# Editing a minibinder against RuvC

The target is the crossover junction endodeoxyribonuclease RuvC from the Patescibacteria group.

Target sequence: MRVLGVDPGFDRLGLAVVEGNPSKPTLVWSACVTPAKGSPEVRLAAVSAAVARAIKTYTPEVLAIEKLFFSTNRKTALKVGEARGAVLATAGAHELAVAEYSPQEVKLAVTGHGAADKTAIARMLPRLLTLPPKKRRDDELDAIAIALAGLSTPPR

Starting binder sequence: SEEELRAFLRVLLRNHKAAKRIARRLLAKSKDPEERELFRMLIEQIRRFVRAAKRGASERELKYRLYFAQGLLGLLGIDTEDFVREVKKEAGE

Backbone model:
Amino acid sequence: MRVLGVDPGFDRLGLAVVEGNPSKPTLVWSACVTPAKGSPEVRLAAVSAAVARAIKTYTPEVLAIEKLFFSTNRKTALKVGEARGAVLATAGAHELAVAEYSPQEVKLAVTGHGAADKTAIARMLPRLLTLPPKKRRDDELDAIAIALAGLSTPPR
Amino acid sequence: SEEELRAFLRVLLRNHKAAKRIARRLLAKSKDPEERELFRMLIEQIRRFVRAAKRGASERELKYRLYFAQGLLGLLGIDTEDFVREVKKEAGE
Repeated sequence: MRVLGVDPGFDRLGLAVVEGNPSKPTLVWSACVTPAKGSPEVRLAAVSAAVARAIKTYTPEVLAIEKLFFSTNRKTALKVGEARGAVLATAGAHELAVAEYSPQEVKLAVTGHGAADKTAIARMLPRLLTLPPKKRRDDELDAIAIALAGLSTPPR
Repeated sequence: SEEELRAFLRVLLRNHKAAKRIARRLLAKSKDPEERELFRMLIEQIRRFVRAAKRGASERELKYRLYFAQGLLGLLGIDTEDFVREVKKEAGE
């Protein structure tokens, strides 16, 4: 099974493709994409284009995305919601099934602990996936973690 | 395989005490700090799985826990089938 994980952050887009057995996963590809600054429609078009390229290149069976949280910053929450909308619309345009995971489910899949912190996730990902030594941004690591949740519990 | 996962599930539900005893024995023999940490994590995950099952946790939560524990076995170089067989032997089955 092959899963595309997406972390639609405010300033950056995390993407990751994982495949294989949930207990022996393989990282196919990951990236952190910074959409061009500009009007909302230009930025959202860049988000959609990046997701579409990943779908076409890696032919995932499922797009995994984290469920929205209510944020203390309404402005940031709205922008993340817009990016998320672009991701979902792009998946729909490619007839790609979408599954949503809570942050607790993502943490549980990666660390065995639903209340794990960022440090625990960052420690476990290289071990689970045998990642080459590479500096990766948090958005990229979060996308990998989301993809692992999708690999473990794909939609029915 | 799903058959391996189901056998692992049954052993953790029925024989979790035997599973923990085996993991503790292997921990006691291990001298590699990383291997020792993985065994401690495995023992803790067996406990967490049983607690979650007793509390009526969702099938999704139990699958996350089961796959994570199976992944720990894989990192330790232990086949799930071999572990299941040893647990049953330890439990007298």

Every structure and binding outcome described here was computed, not measured.

## Trial 1: E37→W/R48→H/E59→Y/Y67→E

In the starting binder, E37 formed salt bridges with target R123 and R127, and R48 hydrogen-bonded to and lay against target H113. Y67 rested on the target's P22 and S152, while E59 had no consistent partner.

Together, the edits were predicted to be strongly deleterious, and the starting design remained the current lead. The variant could not be placed reliably on the target. Removing an acid from beside the target's arginines may have contributed, but no edit could be singled out.

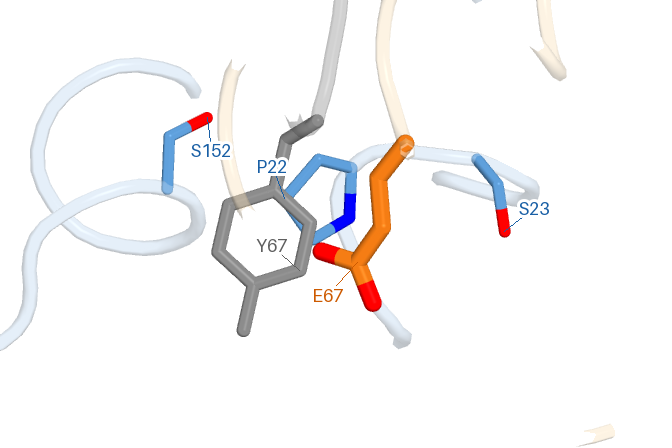
Y67→E near target P22, S23 and S152, with the old side chain gray, the new one orange and target residues blue. These views use one predicted model apiece and draw its polar contacts as dashes; the text counts only contacts that most of the models share.

## Trial 2: E37→D/Y64→I

This trial shortened the acid facing target R123 and R127. It also replaced Y64, on the binder's third helix, which covered target E105, L108, A109, A149, S152 and T153 and hydrogen-bonded to T153.

The pair was predicted to strengthen binding, and it became the current lead. D37 kept the salt bridge to R127, and I64 sat against E105, L108, A109 and T153. Binder R60 gained a hydrogen bond to the backbone of target E100, although binder E61 and Q70 each loosened their contact. A compact hydrophobic residue at 64 may have let R60 settle better, but the two edits were not tested separately.

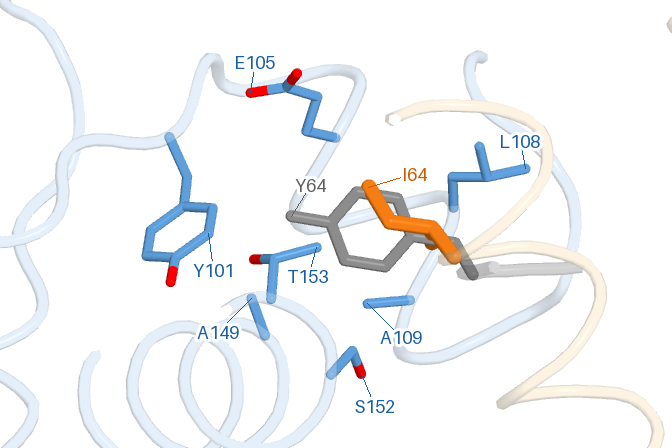
Y64→I among target residues including E105, L108, A109 and T153.

## Trial 3: M41→E/R60→N

M41, on the binder's second helix, leaned on target M124. R60 formed a salt bridge with target E105, lay against Y101 and bonded to the E100 backbone.

Predicted binding weakened sharply, and no dependable bound arrangement emerged. Glutamate is a poor partner for a greasy methionine, and asparagine lacks arginine's charge and reach, so either edit could have been responsible.

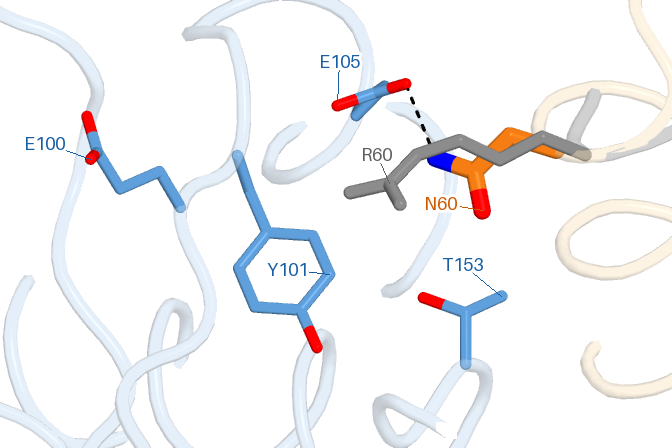
R60→N with target E100, Y101, E105 and T153.

## Trial 4: M41→D

Here the binder's M41, which contacted target M124, was changed alone.

This single edit was predicted to be strongly deleterious. D41 lost M124 and only grazed target R127, while binder D37 lost its salt bridge to that arginine. The position probably needs a nonpolar side chain long enough to reach M124, and a second acid may also have disturbed the nearby charge pairing.

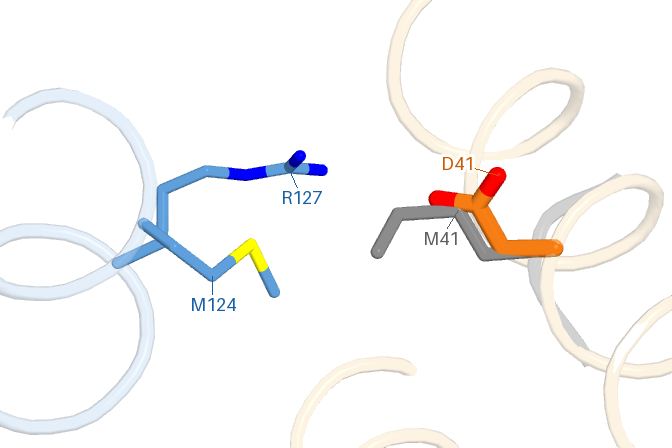
M41→D beside target M124 and R127.

## Trial 5: E34→D/R60→E/I64→L/Q70→L

Binder E34 formed a salt bridge with target R127, and R60 with target E105. I64 occupied the patch around target L108 and A109, and Q70 brushed target S23.

The set was predicted to weaken binding greatly. L64 and L70 kept much the same contacts as their predecessors, but D34 and E60 lost the salt bridges. Putting a negative charge opposite E105 was a plausible cause, as was shortening the acid at 34. New contacts from binder E61 and R65 did not compensate.

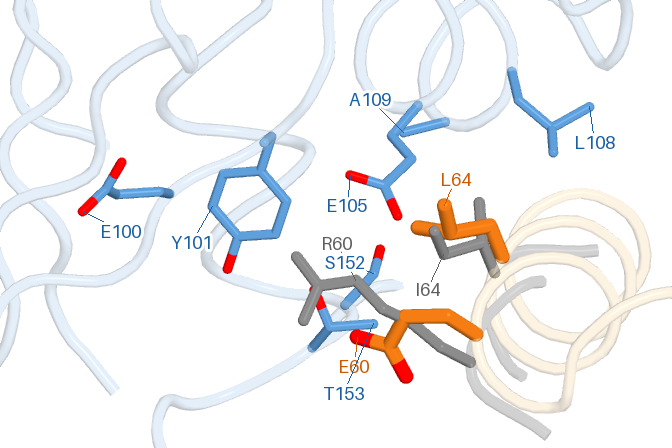
I64→L and R60→E near target E100, Y101, E105, L108 and A109.

## Trial 6: Q45→L/R48→Y/I64→K/F68→L

The binder's Q45 and R48 met the target loop at G112 and H113, respectively. I64 lay on the target helix bearing L108 and A109, and F68 nestled against target V110, T111, G112 and M124.

These edits were predicted to be highly deleterious, leaving the binder's position on the target uncertain. A charge at 64 and a smaller side chain at 68 could both have undermined the hydrophobic center of the interface.

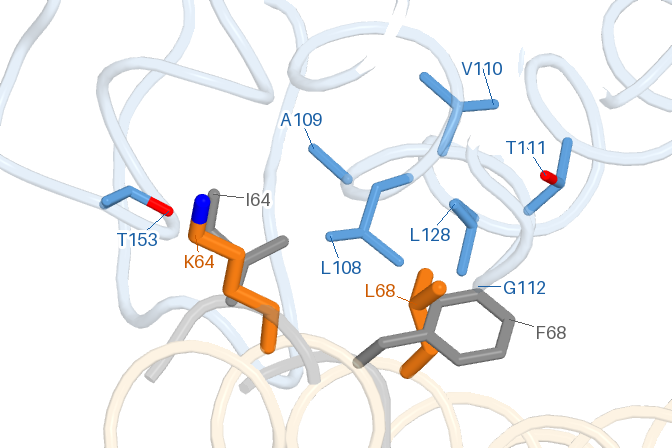
F68→L and I64→K with target residues including L108, A109, V110 and G112.

## Trial 7: E34→Y/Q45→E/Y67→N/G74→A

Before editing, binder E34 paired with target R127, Q45 touched target G112, Y67 covered target P22 and S152, and G74 skimmed target S23.

A large loss of binding was predicted. Y34 lay against R127 without a salt bridge, E45 drew away from G112, and binder R48 traded its hydrogen bond to target H113 for one to the G112 backbone. N67 bonded to the S152 backbone and A74 met S23, but these gains apparently could not offset the disruption along the second helix.

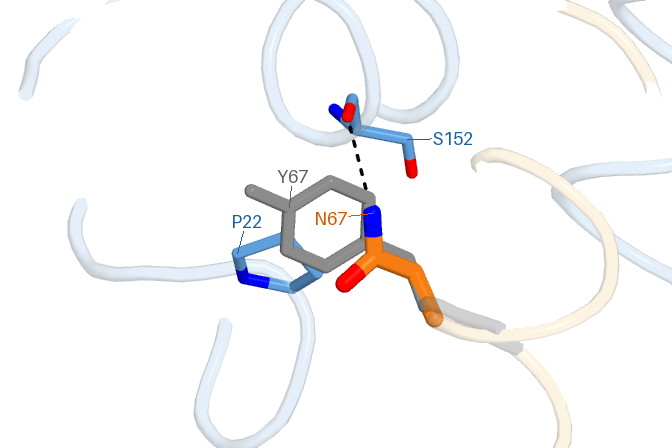
Y67→N next to target P22 and S152.

## Trial 8: R60→H

Only binder R60 changed, the residue linking target E100, Y101 and E105.

The edit was predicted to weaken binding. H60 hydrogen-bonded to E105 and touched target T153, but the salt bridge and the contacts with E100 and Y101 were gone. Histidine is shorter and mostly uncharged, which suggests that arginine's length and charge mattered here.

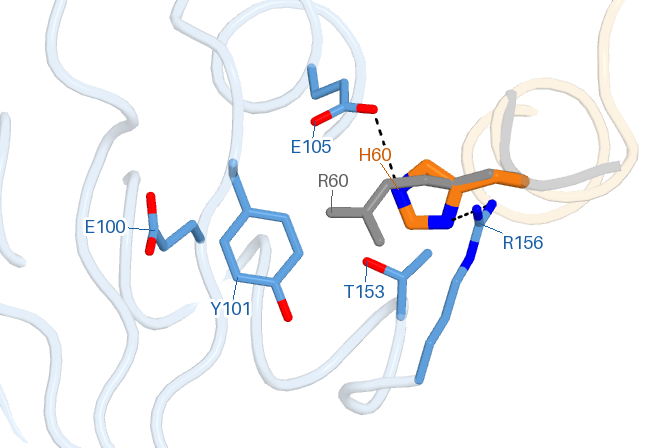
R60→H near target E100, Y101, E105 and T153.

## Trial 9: R48→L/R60→K/F68→L/L75→F

In the current lead, R48 bonded to target H113 and R60 to target E100 and E105. F68 filled the space between target V110 and M124, and L75 rested on target R127.

The combination was predicted to be strongly deleterious. K60 preserved the E105 salt bridge but missed E100, and L48 touched H113 without a hydrogen bond. L68 left T111, G112 and M124, contacting target A109, V110 and L128 instead, while F75 added target L129. The new packing seemingly failed to make up for what was lost.

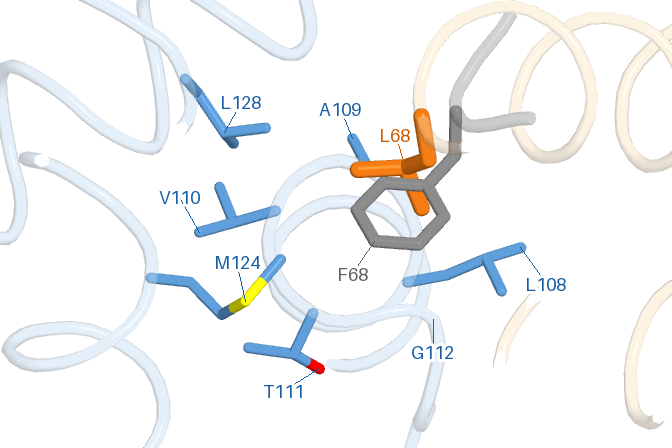
F68→L amid target A109, V110, T111, G112, M124 and L128.

## Trial 10: E61→F

E61, on the binder's third helix, made only glancing contact with target L108.

The swap was predicted to be neutral and was not carried forward. F61 did settle against L108, and binder Q45 and R65 gained hydrogen bonds to the backbone of target G112. The contacts did not explain the lack of benefit.

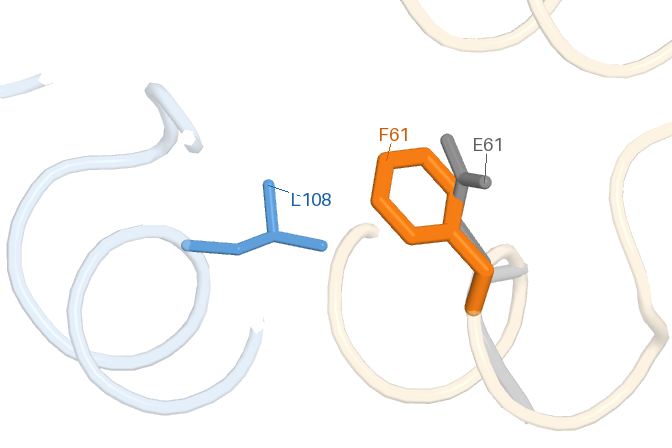
E61→F beside target L108.

## Trial 11: I64→W/G71→S

Binder I64 sat against target E105, L108, A109 and T153, while G71 lay just within reach of target P22 and S23.

Binding was predicted to weaken substantially. W64 spread onto target Y101, A149 and S152, and S71 bonded to the P22 backbone, but binder R60 lost E100 and Y101. The bulky ring may have displaced that arginine, though the serine's share was unknown.

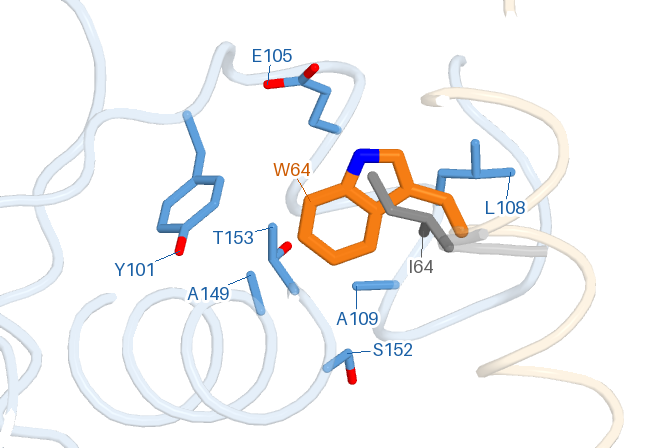
I64→W with target residues including Y101, E105, L108, A149 and S152.

## Trial 12: E34→S/F68→L

These edits replaced binder E34, a salt-bridge partner of target R127, and F68, which lay on target V110, T111, G112 and M124.

The pair was predicted to be highly deleterious. S34 scarcely reached R127, and L68 made only faint contacts around its pocket. Leucine probably underfilled the space, although F68→L was never tested alone and the lost salt bridge could also have mattered.

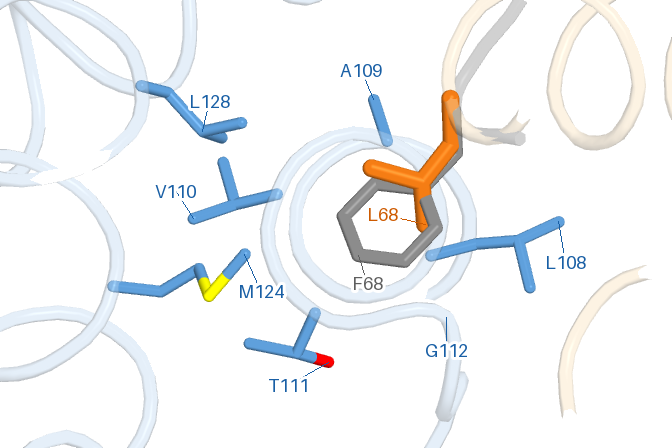
F68→L near target V110, T111, G112, M124 and L128.

## Trial 13: M41→D/I64→T/R65→E/G74→S

Binder M41 contacted target M124, both I64 and R65 touched target L108, and G74 passed close to target S23.

The prediction was for much weaker binding, with no trustworthy model of the complex. M41→D had been very damaging alone and may have sufficed, so little could be learned about the other edits.

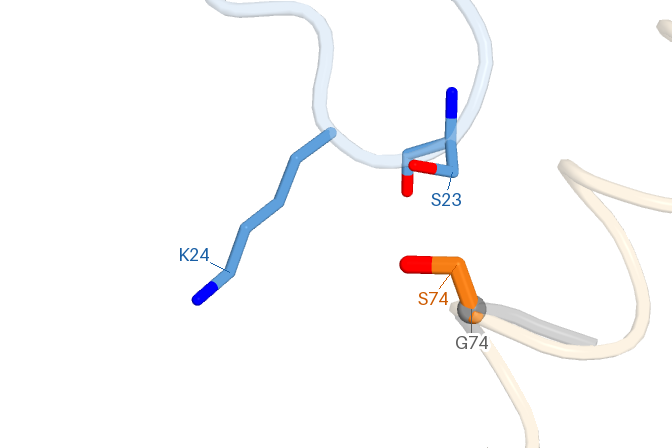
G74→S near target S23 and K24, with the variant laid onto the earlier design's pose.

## Trial 14: Y67→A

The binder's Y67 lay between target P22, in a loop, and S152, in a helix.

Trimming it was predicted to be beneficial, and the variant became the current lead. A67 still touched both residues, so the ring was unnecessary for those contacts. A small nonpolar side chain may simply have fitted the gap more comfortably.

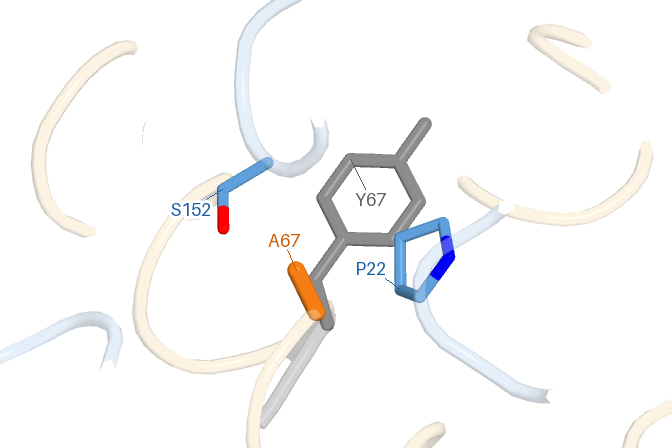
Y67→A with target P22 and S152.

## Trial 15: L5→I/K63→Q/G71→M/L75→A

Binder L5 had no lasting target contact, and K63 grazed target S152 and T153. G71 shared a backbone hydrogen bond with target P22, and L75 rested on target R127 and L128.

This set was predicted to strengthen binding and became the current lead. M71 kept the backbone bond and packed against target P22, L128 and L148, while A75 largely withdrew. Binder Q70 met P22, and both Q70 and T80 hydrogen-bonded to target S23. Contacts at I5 and Q63 were unchanged. Methionine filling a hydrophobic hollow, perhaps with room made by A75, was a plausible explanation, though no edit was isolated.

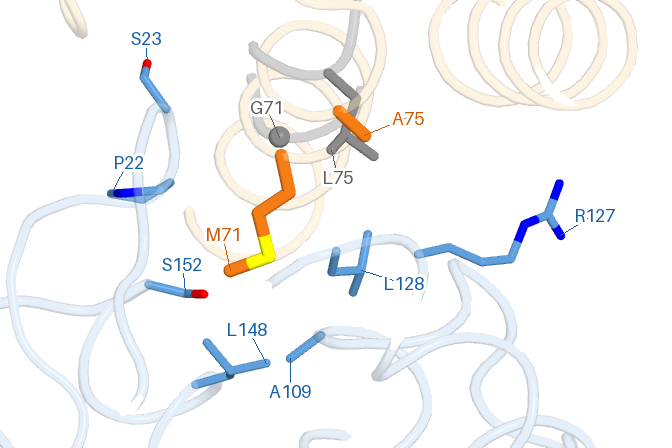
G71→M and L75→A among target residues including P22, R127, L128 and L148.

## What this target wants

The best design carried L5→I/E37→D/K63→Q/Y64→I/Y67→A/G71→M/L75→A and was predicted to bind far better than the start.

Final binder sequence: SEEEIRAFLRVLLRNHKAAKRIARRLLAKSKDPEERDLFRMLIEQIRRFVRAAKRGASERELQIRLAFAQMLLGALGIDTEDFVREVKKEAGE

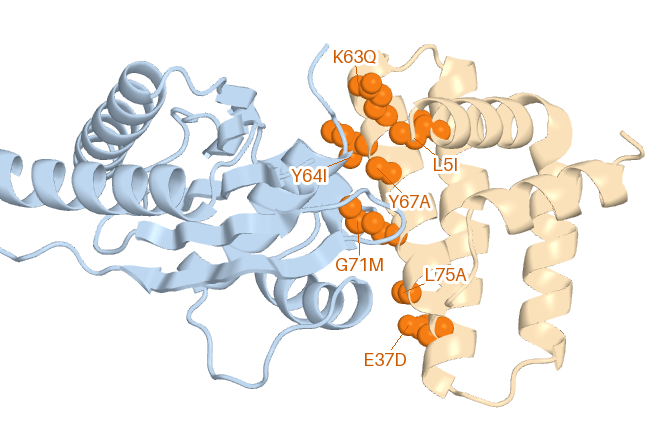
The whole final complex, with the target pale blue, the binder pale orange and side chains that differ from the start as orange spheres.

The predictions favor a closely fitted hydrophobic center: binder M41 on target M124, I64 on L108 and A109, F68 between V110, M124 and L128, and M71 reaching L128 and L148. A small alanine suits position 67.

Around that center, they favor a long, positive R60 facing target E100 and E105, and acids at binder 34 and 37 facing target R127. Binder R48 supplies a hydrogen bond to target H113, as Q70 and T80 do to target S23.

The clearest things to avoid are aspartate at 41 and histidine at 60. Combined edits also caution, less conclusively, against shrinking F68, replacing E34, or putting tryptophan or a charge at 64. Extra contacts alone did not guarantee better predicted binding.